# Design review: a minibinder for an Alicyclobacillaceae HPr family phosphocarrier protein

Target, the HPr family phosphocarrier protein: MVQQSVKIALVRGLAARPAAEFVKMASSFESRVRIGRNGQWVDAKSILGVMSMALSQGDEIIVQADGADEDVALASLVKFLSAPGL

Starting binder, 91 residues: SEQLRRELMSAVRMFGALARKYGYTNLELADLVAKVDDAYEEYLRRGLTPEELFRAAKSLVGDVPDEVVRFLILLVDKFERYVAELKAARQ

Co-folded model of the target and the binder:
């Protein structure tokens, strides 16, 4: 299991389309992926879970990956969240 | 506000139940959310009427029940309103 703290740089945060893109990317990995904030965790592969966190630009979260591809999963998702994006 | 947060959570729960009713997977839901968000962004940018928004969303998602499209629009709207409120509160 690996995890990393990331400050969301996405201009729209994890609004509907960015959240959908994030979930699609997370779903492409075999690893179990979760995102956490203030001790609250949601499945990163669940669009409804991710949207329920209402994450905005500047929010700090933890990305956690656990599985065979955990290193690639973590790196890819952190990179997505760290870009100004959509 | 606490009210906007409750409204968003209610919309999330209602759409979750609707998604279960129609058997949508998480990936299918993500795709639908993205397409409806595209229509919603055009609605905001161009000042579309609610009916024009519904038709734009329907054209993007294809053969999807009208009630699913209407709930997706509601979900995206509640999400956008709540996030906008959070941004305003931080300034």
């Amino acid at each position: 299991m690996v995890q990393q703290s990331v400050k969301i740089a996405l201009v729209r945060g994890l609004a509907a389309r960015p959240a959908a893109e994030f979930v699609k990317m997370a779903s492409s990995f075999e690893s179990r992926v979760r995102i956490g904030r203030n001790g609250q965790w949601v499945d990163a592969k669940s669009i409804l879970g991710v949207m329920s966190m209402a994450l905005s630009q500047g929010d700090e979260i933890i990305v956690q990956a656990d599985g065979a591809d955990e290193d690639v999963a973590l790196a890819s998702l952190v990179k997505f969240l760290s870009a100004p994006g959509l | 506000s606490e009210q906007l947060r409750r409204e968003l959570m209610s919309a999330v729960r209602m759409f979750g139940a609707l998604a279960r009713k129609y058997g949508y997977t998480n990936l299918e839901l993500a795709d639908l959310v993205a397409k409806v968000d595209d229509a919603y962004e055009e609605y905001l940018r161009r000042g579309l009427t609610p009916e024009e928004l519904f038709r734009a969303a329907k054209s993007l998602v294809g053969d999807v029940p009208d009630e699913v499209v209407r709930f997706l629009i509601l979900l995206v709207d509640k999400f956008e309103r709540y996030v906008a409120e959070l941004k305003a509160a931080r300034q």

The site combines a largely nonpolar patch, including target Ala16, Ile47, Leu48 and Met51, with the positive charges of target Arg12, Arg17 and Lys24. The target's loop from Ala54 to Gln57 also forms part of it. The starting binder meets this surface with helices 1, 2 and 4.

Nothing here is measured in a lab: structures and outcomes alike are computed predictions. Each round makes one change to the running best, initially the starting binder.

Round 1. D37K produces far weaker predicted binding. Binder Asp37, on helix 2, forms a salt bridge with target Arg12, rests against Ala16 and Arg17, and hydrogen-bonds to the Arg17 backbone. The lysine variant cannot be placed reliably on the target. Reversing the charge beside two arginines probably turns attraction into repulsion, and lysine cannot accept a hydrogen bond. Asp37 stays.

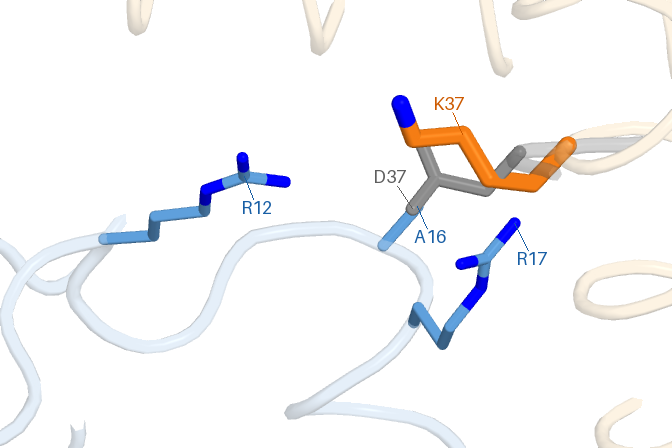
D37K with target Arg12, Ala16 and Arg17; the old side chain is gray, the new one orange and target residues blue. Throughout, dashed lines are the polar contacts of just the one model drawn; the text goes by what most predictions agree on, which may be fewer bonds.

Round 2. The E80D variant is predicted to bind about as well as the running best. Shortening this helix 4 acid removes its salt bridge with target Arg12, while binder Asn26 gains a hydrogen bond to the target's Ile47 backbone. The bridge may be worth little, or the new bond may offset its loss. The change is dropped.

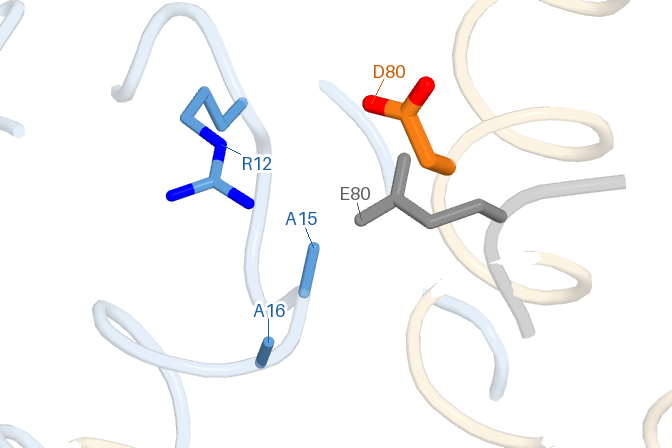
E80D with target Arg12, Ala15 and Ala16.

Round 3. The L8R change decreases the binder's predicted affinity. On helix 1, leucine only grazes target Ala54, and arginine only grazes Ala54 and Ser56. Binder Asn26 gains its bond to target Ile47, but binder Ala34 loses its backbone hydrogen bond to target Arg17, and binder Phe79 leaves target Leu14. The harm may therefore be indirect, through altered seating of the helices. Leu8 stays.

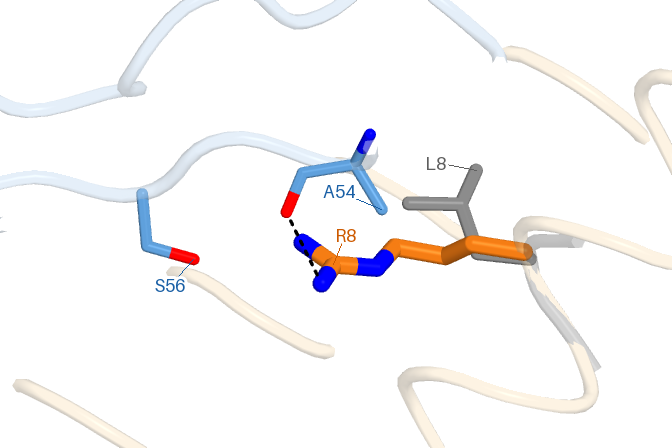
L8R with target Ala54 and Ser56, the old binder overlaid on the new pose.

Round 4. With V33I, predicted affinity stays flat. Valine on helix 2 touches target Ala16, and the larger isoleucine also reaches Ile47 and Met51. The bond from binder Asn26 to target Ile47 appears again. The patch seems to have room for another carbon without rewarding it, and Val33 stays.

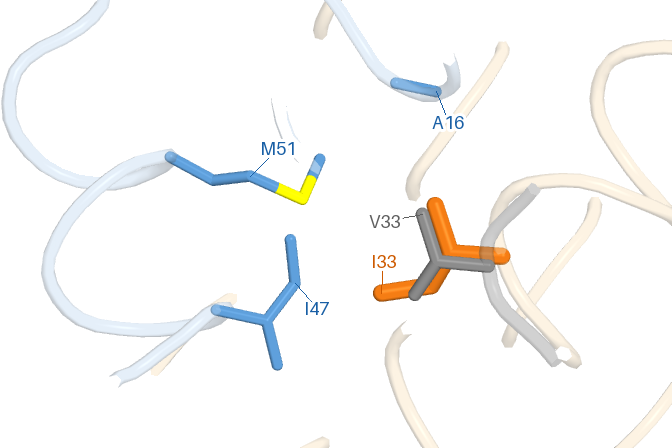
V33I with target Ala16, Ile47 and Met51.

Round 5. The L86W variant seems, as modelled, to bind about as strongly as the running best. Leucine on helix 4 has no lasting target contact, whereas tryptophan lies against target Ser56 and Gln57. Covering polar loop residues with a large ring probably offers little hydrophobic gain. Leu86 stays.

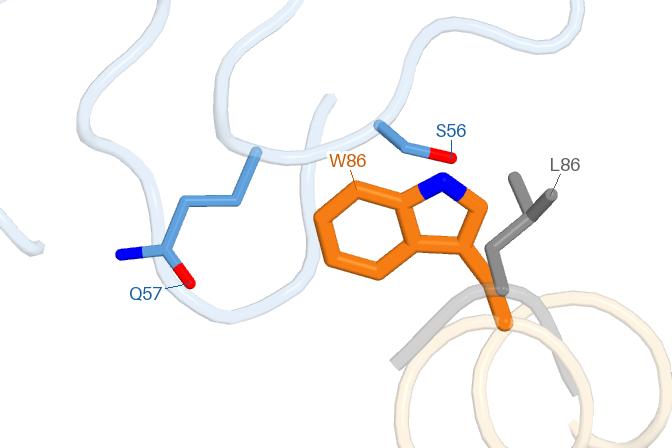
L86W with target Ser56 and Gln57, the old binder overlaid on the new pose.

Round 6. The predicted effect of R90H on binding is neutral. In this pose Arg90, at the end of helix 4, merely brushes target Ser56 and Gln57, so there is probably little to lose. Histidine makes no consistent contact, and binder Met9 leaves target Ser52. The change is dropped.

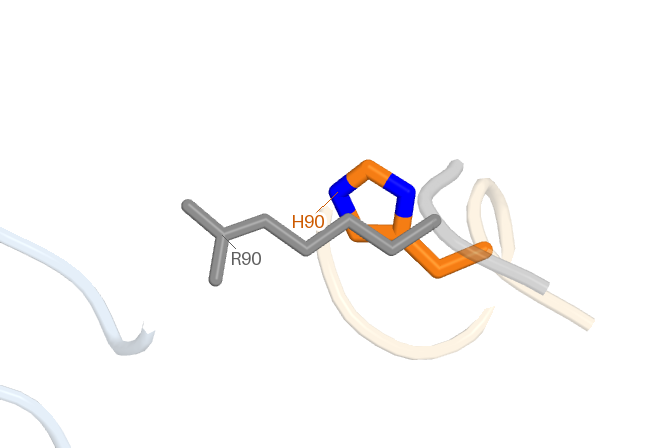
R90H, with the old binder overlaid on the new pose and no target residue near enough to draw.

Round 7. K87D leaves predicted binding essentially unaltered. Either side chain on helix 4 only skims target Val11, which may be why the charge reversal is tolerated. Binder Asp37 loses its packing against target Arg17 at no evident cost. Lys87 stays.

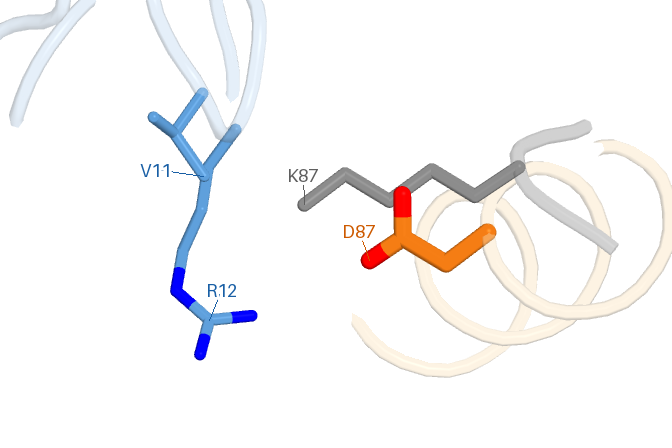
K87D with target Val11 and Arg12, the old binder overlaid on the new pose.

Round 8. Against the running best, the E41Q variant is predicted to bind better. Glutamate on helix 2 forms a salt bridge with target Arg12, while neutral glutamine simply lies against it. The contacts alone do not explain the gain. Binder Asp37 and Glu80 already pair with that arginine, so another acid may add more repulsion and desolvation cost than attraction. E41Q is carried forward.

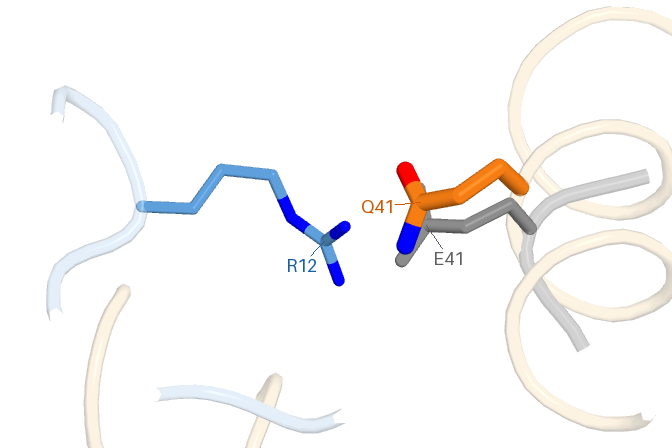
E41Q with target Arg12.

Round 9. The Y82H change does not appreciably alter predicted affinity. Both rings sit on target Ala54 from helix 4, suggesting that this small contact does not need tyrosine's size or hydroxyl. Tyr82 stays.

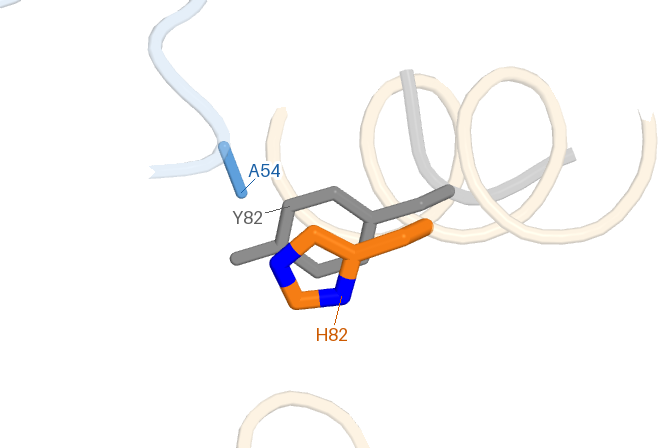
Y82H with target Ala54.

Round 10. With E80V, predicted affinity goes up. Valine gives up the salt bridge to target Arg12 and only grazes Arg12 and Ala16. Nearby on helix 4, Val83 gains contact with target Ala15 and Ala54, and binder Phe79 trades target Ala54 for Ala16. Binder Phe15 leaves target Leu48. A small nonpolar residue may let helix 4 settle more favorably, which the shorter acid in round 2 apparently does not. The running best becomes E41Q+E80V.

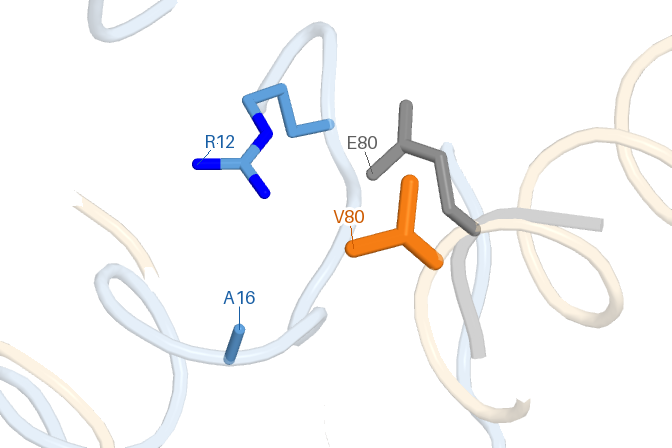
E80V with target Arg12 and Ala16.

Round 11. The R90L variant appears, in the prediction, to bind less strongly than the running best. Unlike in round 6, binder Arg90 now hydrogen-bonds to target Ser56 and the Gln57 backbone, lies along Gly58 and Asp59, and forms a salt bridge with Asp59. Leucine keeps none of this, which probably explains the decline. Contacts elsewhere are both gained and lost, and a salt bridge from binder Asp31 to target Lys24 does not rescue the variant. Arg90 stays.

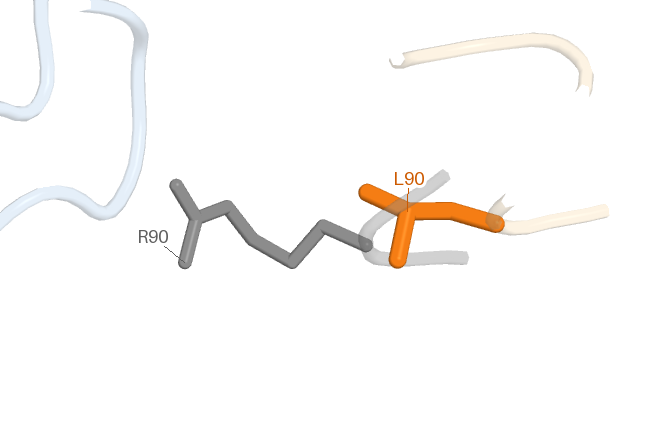
R90L, with the old binder overlaid on the new pose and no target residue near enough to draw.

Round 12. The computed effect of F79N on binding is favorable. Phenylalanine on helix 4 contacts target Leu14, Ala15, Ala16 and Met51. Asparagine still touches Ala15 and Met51 and adds hydrogen bonds to the backbones of Ala16 and Met51. Binder Val12 moves from target Leu48 to Ser52, binder Phe15 gains target Leu48 as binder Leu29 loses it, and binder Val33 reaches target Ile47. The compact amide probably helps by satisfying backbone groups within an otherwise nonpolar patch. F79N joins the running best.

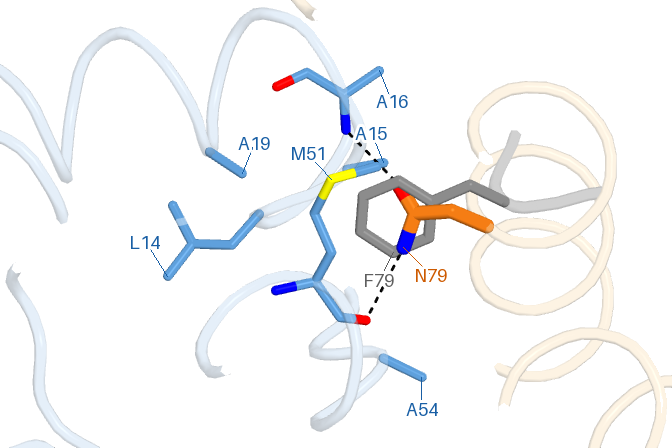
F79N with target Leu14, Ala15, Ala16, Ala19, Met51 and Ala54.

Round 13. R90K produces much the same predicted binding. Lysine preserves the hydrogen bonds to target Ser56 and Gln57 and the salt bridge with Asp59. It lacks arginine's packing along target Gly58 and Asp59, which thus seems dispensable. The change is not kept.

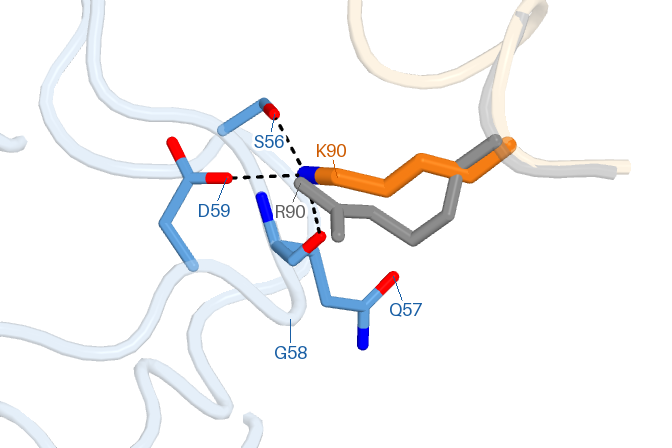
R90K with target Ser56, Gln57, Gly58 and Asp59.

Round 14. Set against the running best, D31Q has equivalent computed binding. Asp31 on helix 2 pairs with target Lys24 in the starting binder but has no stable partner by this stage, and glutamine hardly reaches that lysine. The position appears peripheral, and Asp31 stays.

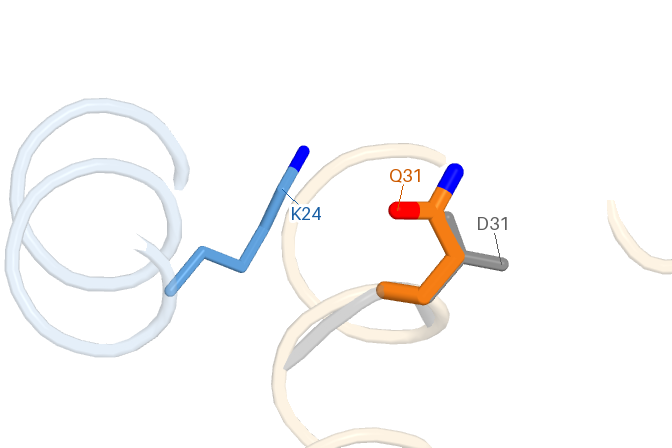
D31Q with target Lys24.

Round 15. The N26D change leaves the binder's expected affinity about the same. Asparagine on helix 2 lightly touches target Lys45, Ser46 and Ile47. Aspartate sits more firmly against Lys45 and Ser46 but forms no salt bridge, perhaps explaining why its charge earns nothing. Binder Ala34 also loses packing against target Arg17. Asn26 stays.

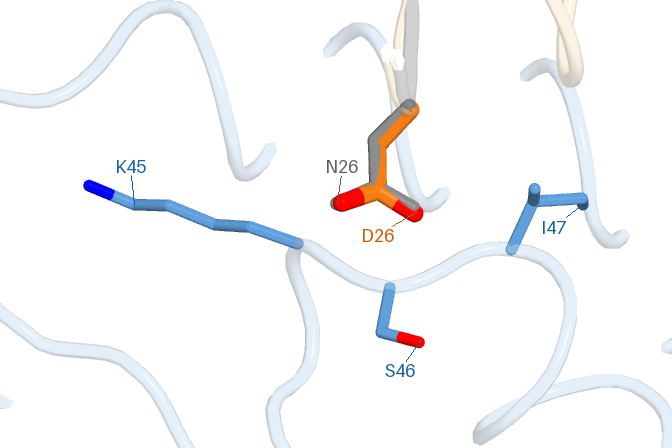
N26D with target Lys45, Ser46 and Ile47.

Round 16. With R90H, now made on E41Q+E80V+F79N, predicted affinity holds level. Of arginine's contacts, histidine retains only the hydrogen bond to the target's Gln57 backbone. Taken with the leucine and lysine results, this suggests that a polar link to the loop matters more than the salt bridge to target Asp59. Arg90 stays.

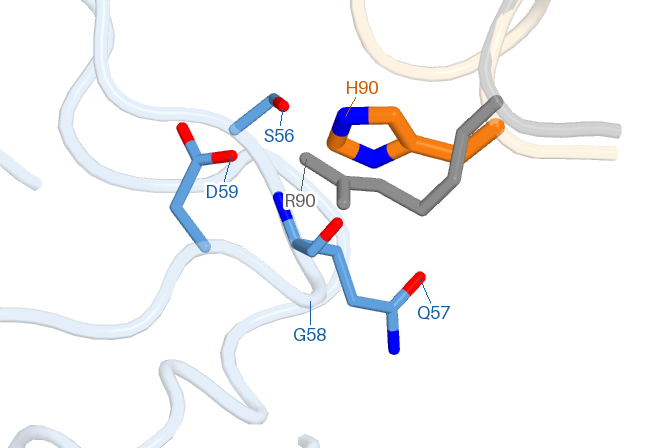
R90H with target Ser56, Gln57, Gly58 and Asp59.

Round 17. The N79Y variant seems, as modelled, to bind less strongly than the running best. Tyrosine spreads over target Leu14, Ala15, Ala16, Ala19 and Met51 and hydrogen-bonds to the Leu14 backbone, but forfeits asparagine's bonds to Ala16 and Met51. Binder Val12 and Val33 lose target Ser52 and Ile47, respectively. As with phenylalanine, a bulky ring apparently suits this spot less well than a small amide. Asn79 stays.

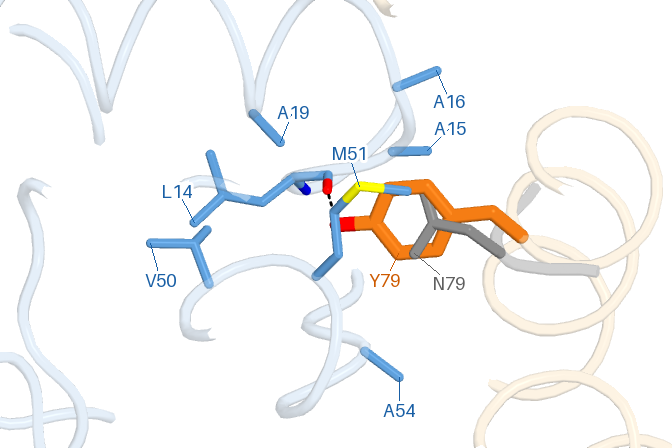
N79Y with target Leu14, Ala15, Ala16, Ala19, Val50, Met51 and Ala54.

Round 18. The predicted effect of V12I on binding is negligible. Both side chains on helix 1 touch target Ser52, so the added carbon finds no new partner. Binder Asn79 loses its bond to the target's Met51 backbone, hinting that this bond alone is not decisive. Val12 stays.

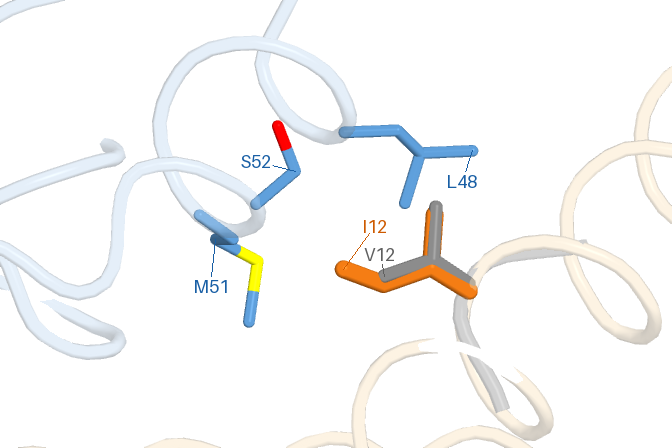
V12I with target Leu48, Met51 and Ser52.

The best design in the series is E41Q+E80V+F79N. Its interface is modelled with confidence, and its predicted binding is far better than that of the starting binder.

Final sequence: SEQLRRELMSAVRMFGALARKYGYTNLELADLVAKVDDAYQEYLRRGLTPEELFRAAKSLVGDVPDEVVRFLILLVDKNVRYVAELKAARQ

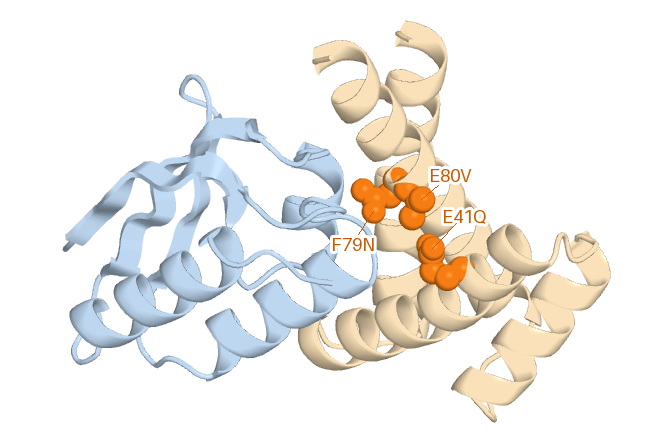
The final complex, with the target pale blue, the binder pale orange and the side chains of E41Q+E80V+F79N as orange spheres.

On binder helix 2, the predictions favor aspartate at 37, facing target Arg12 and Arg17, and neutral glutamine over glutamate at 41. On helix 4 they favor valine over an acid at 80, a small amide at 79 that can bond to the target backbone, and a hydrogen-bonding residue at 90, where arginine, lysine and histidine all serve. Binder Phe15, Leu29, Ala30, Val33 and Leu75 cover the nonpolar patch, and binder Asp38 pairs with target Arg17, although of these only Val33 is varied.

The predictions argue against lysine at binder position 37 above all, and also against arginine at 8, aromatic rings at 79 and leucine at 90. Extra bulk at 12, 33 or 86 brings no computed gain. More contact or another salt bridge is therefore a poor guide here: the modelled target favors side chains that fit their space and place polar groups on suitable partners.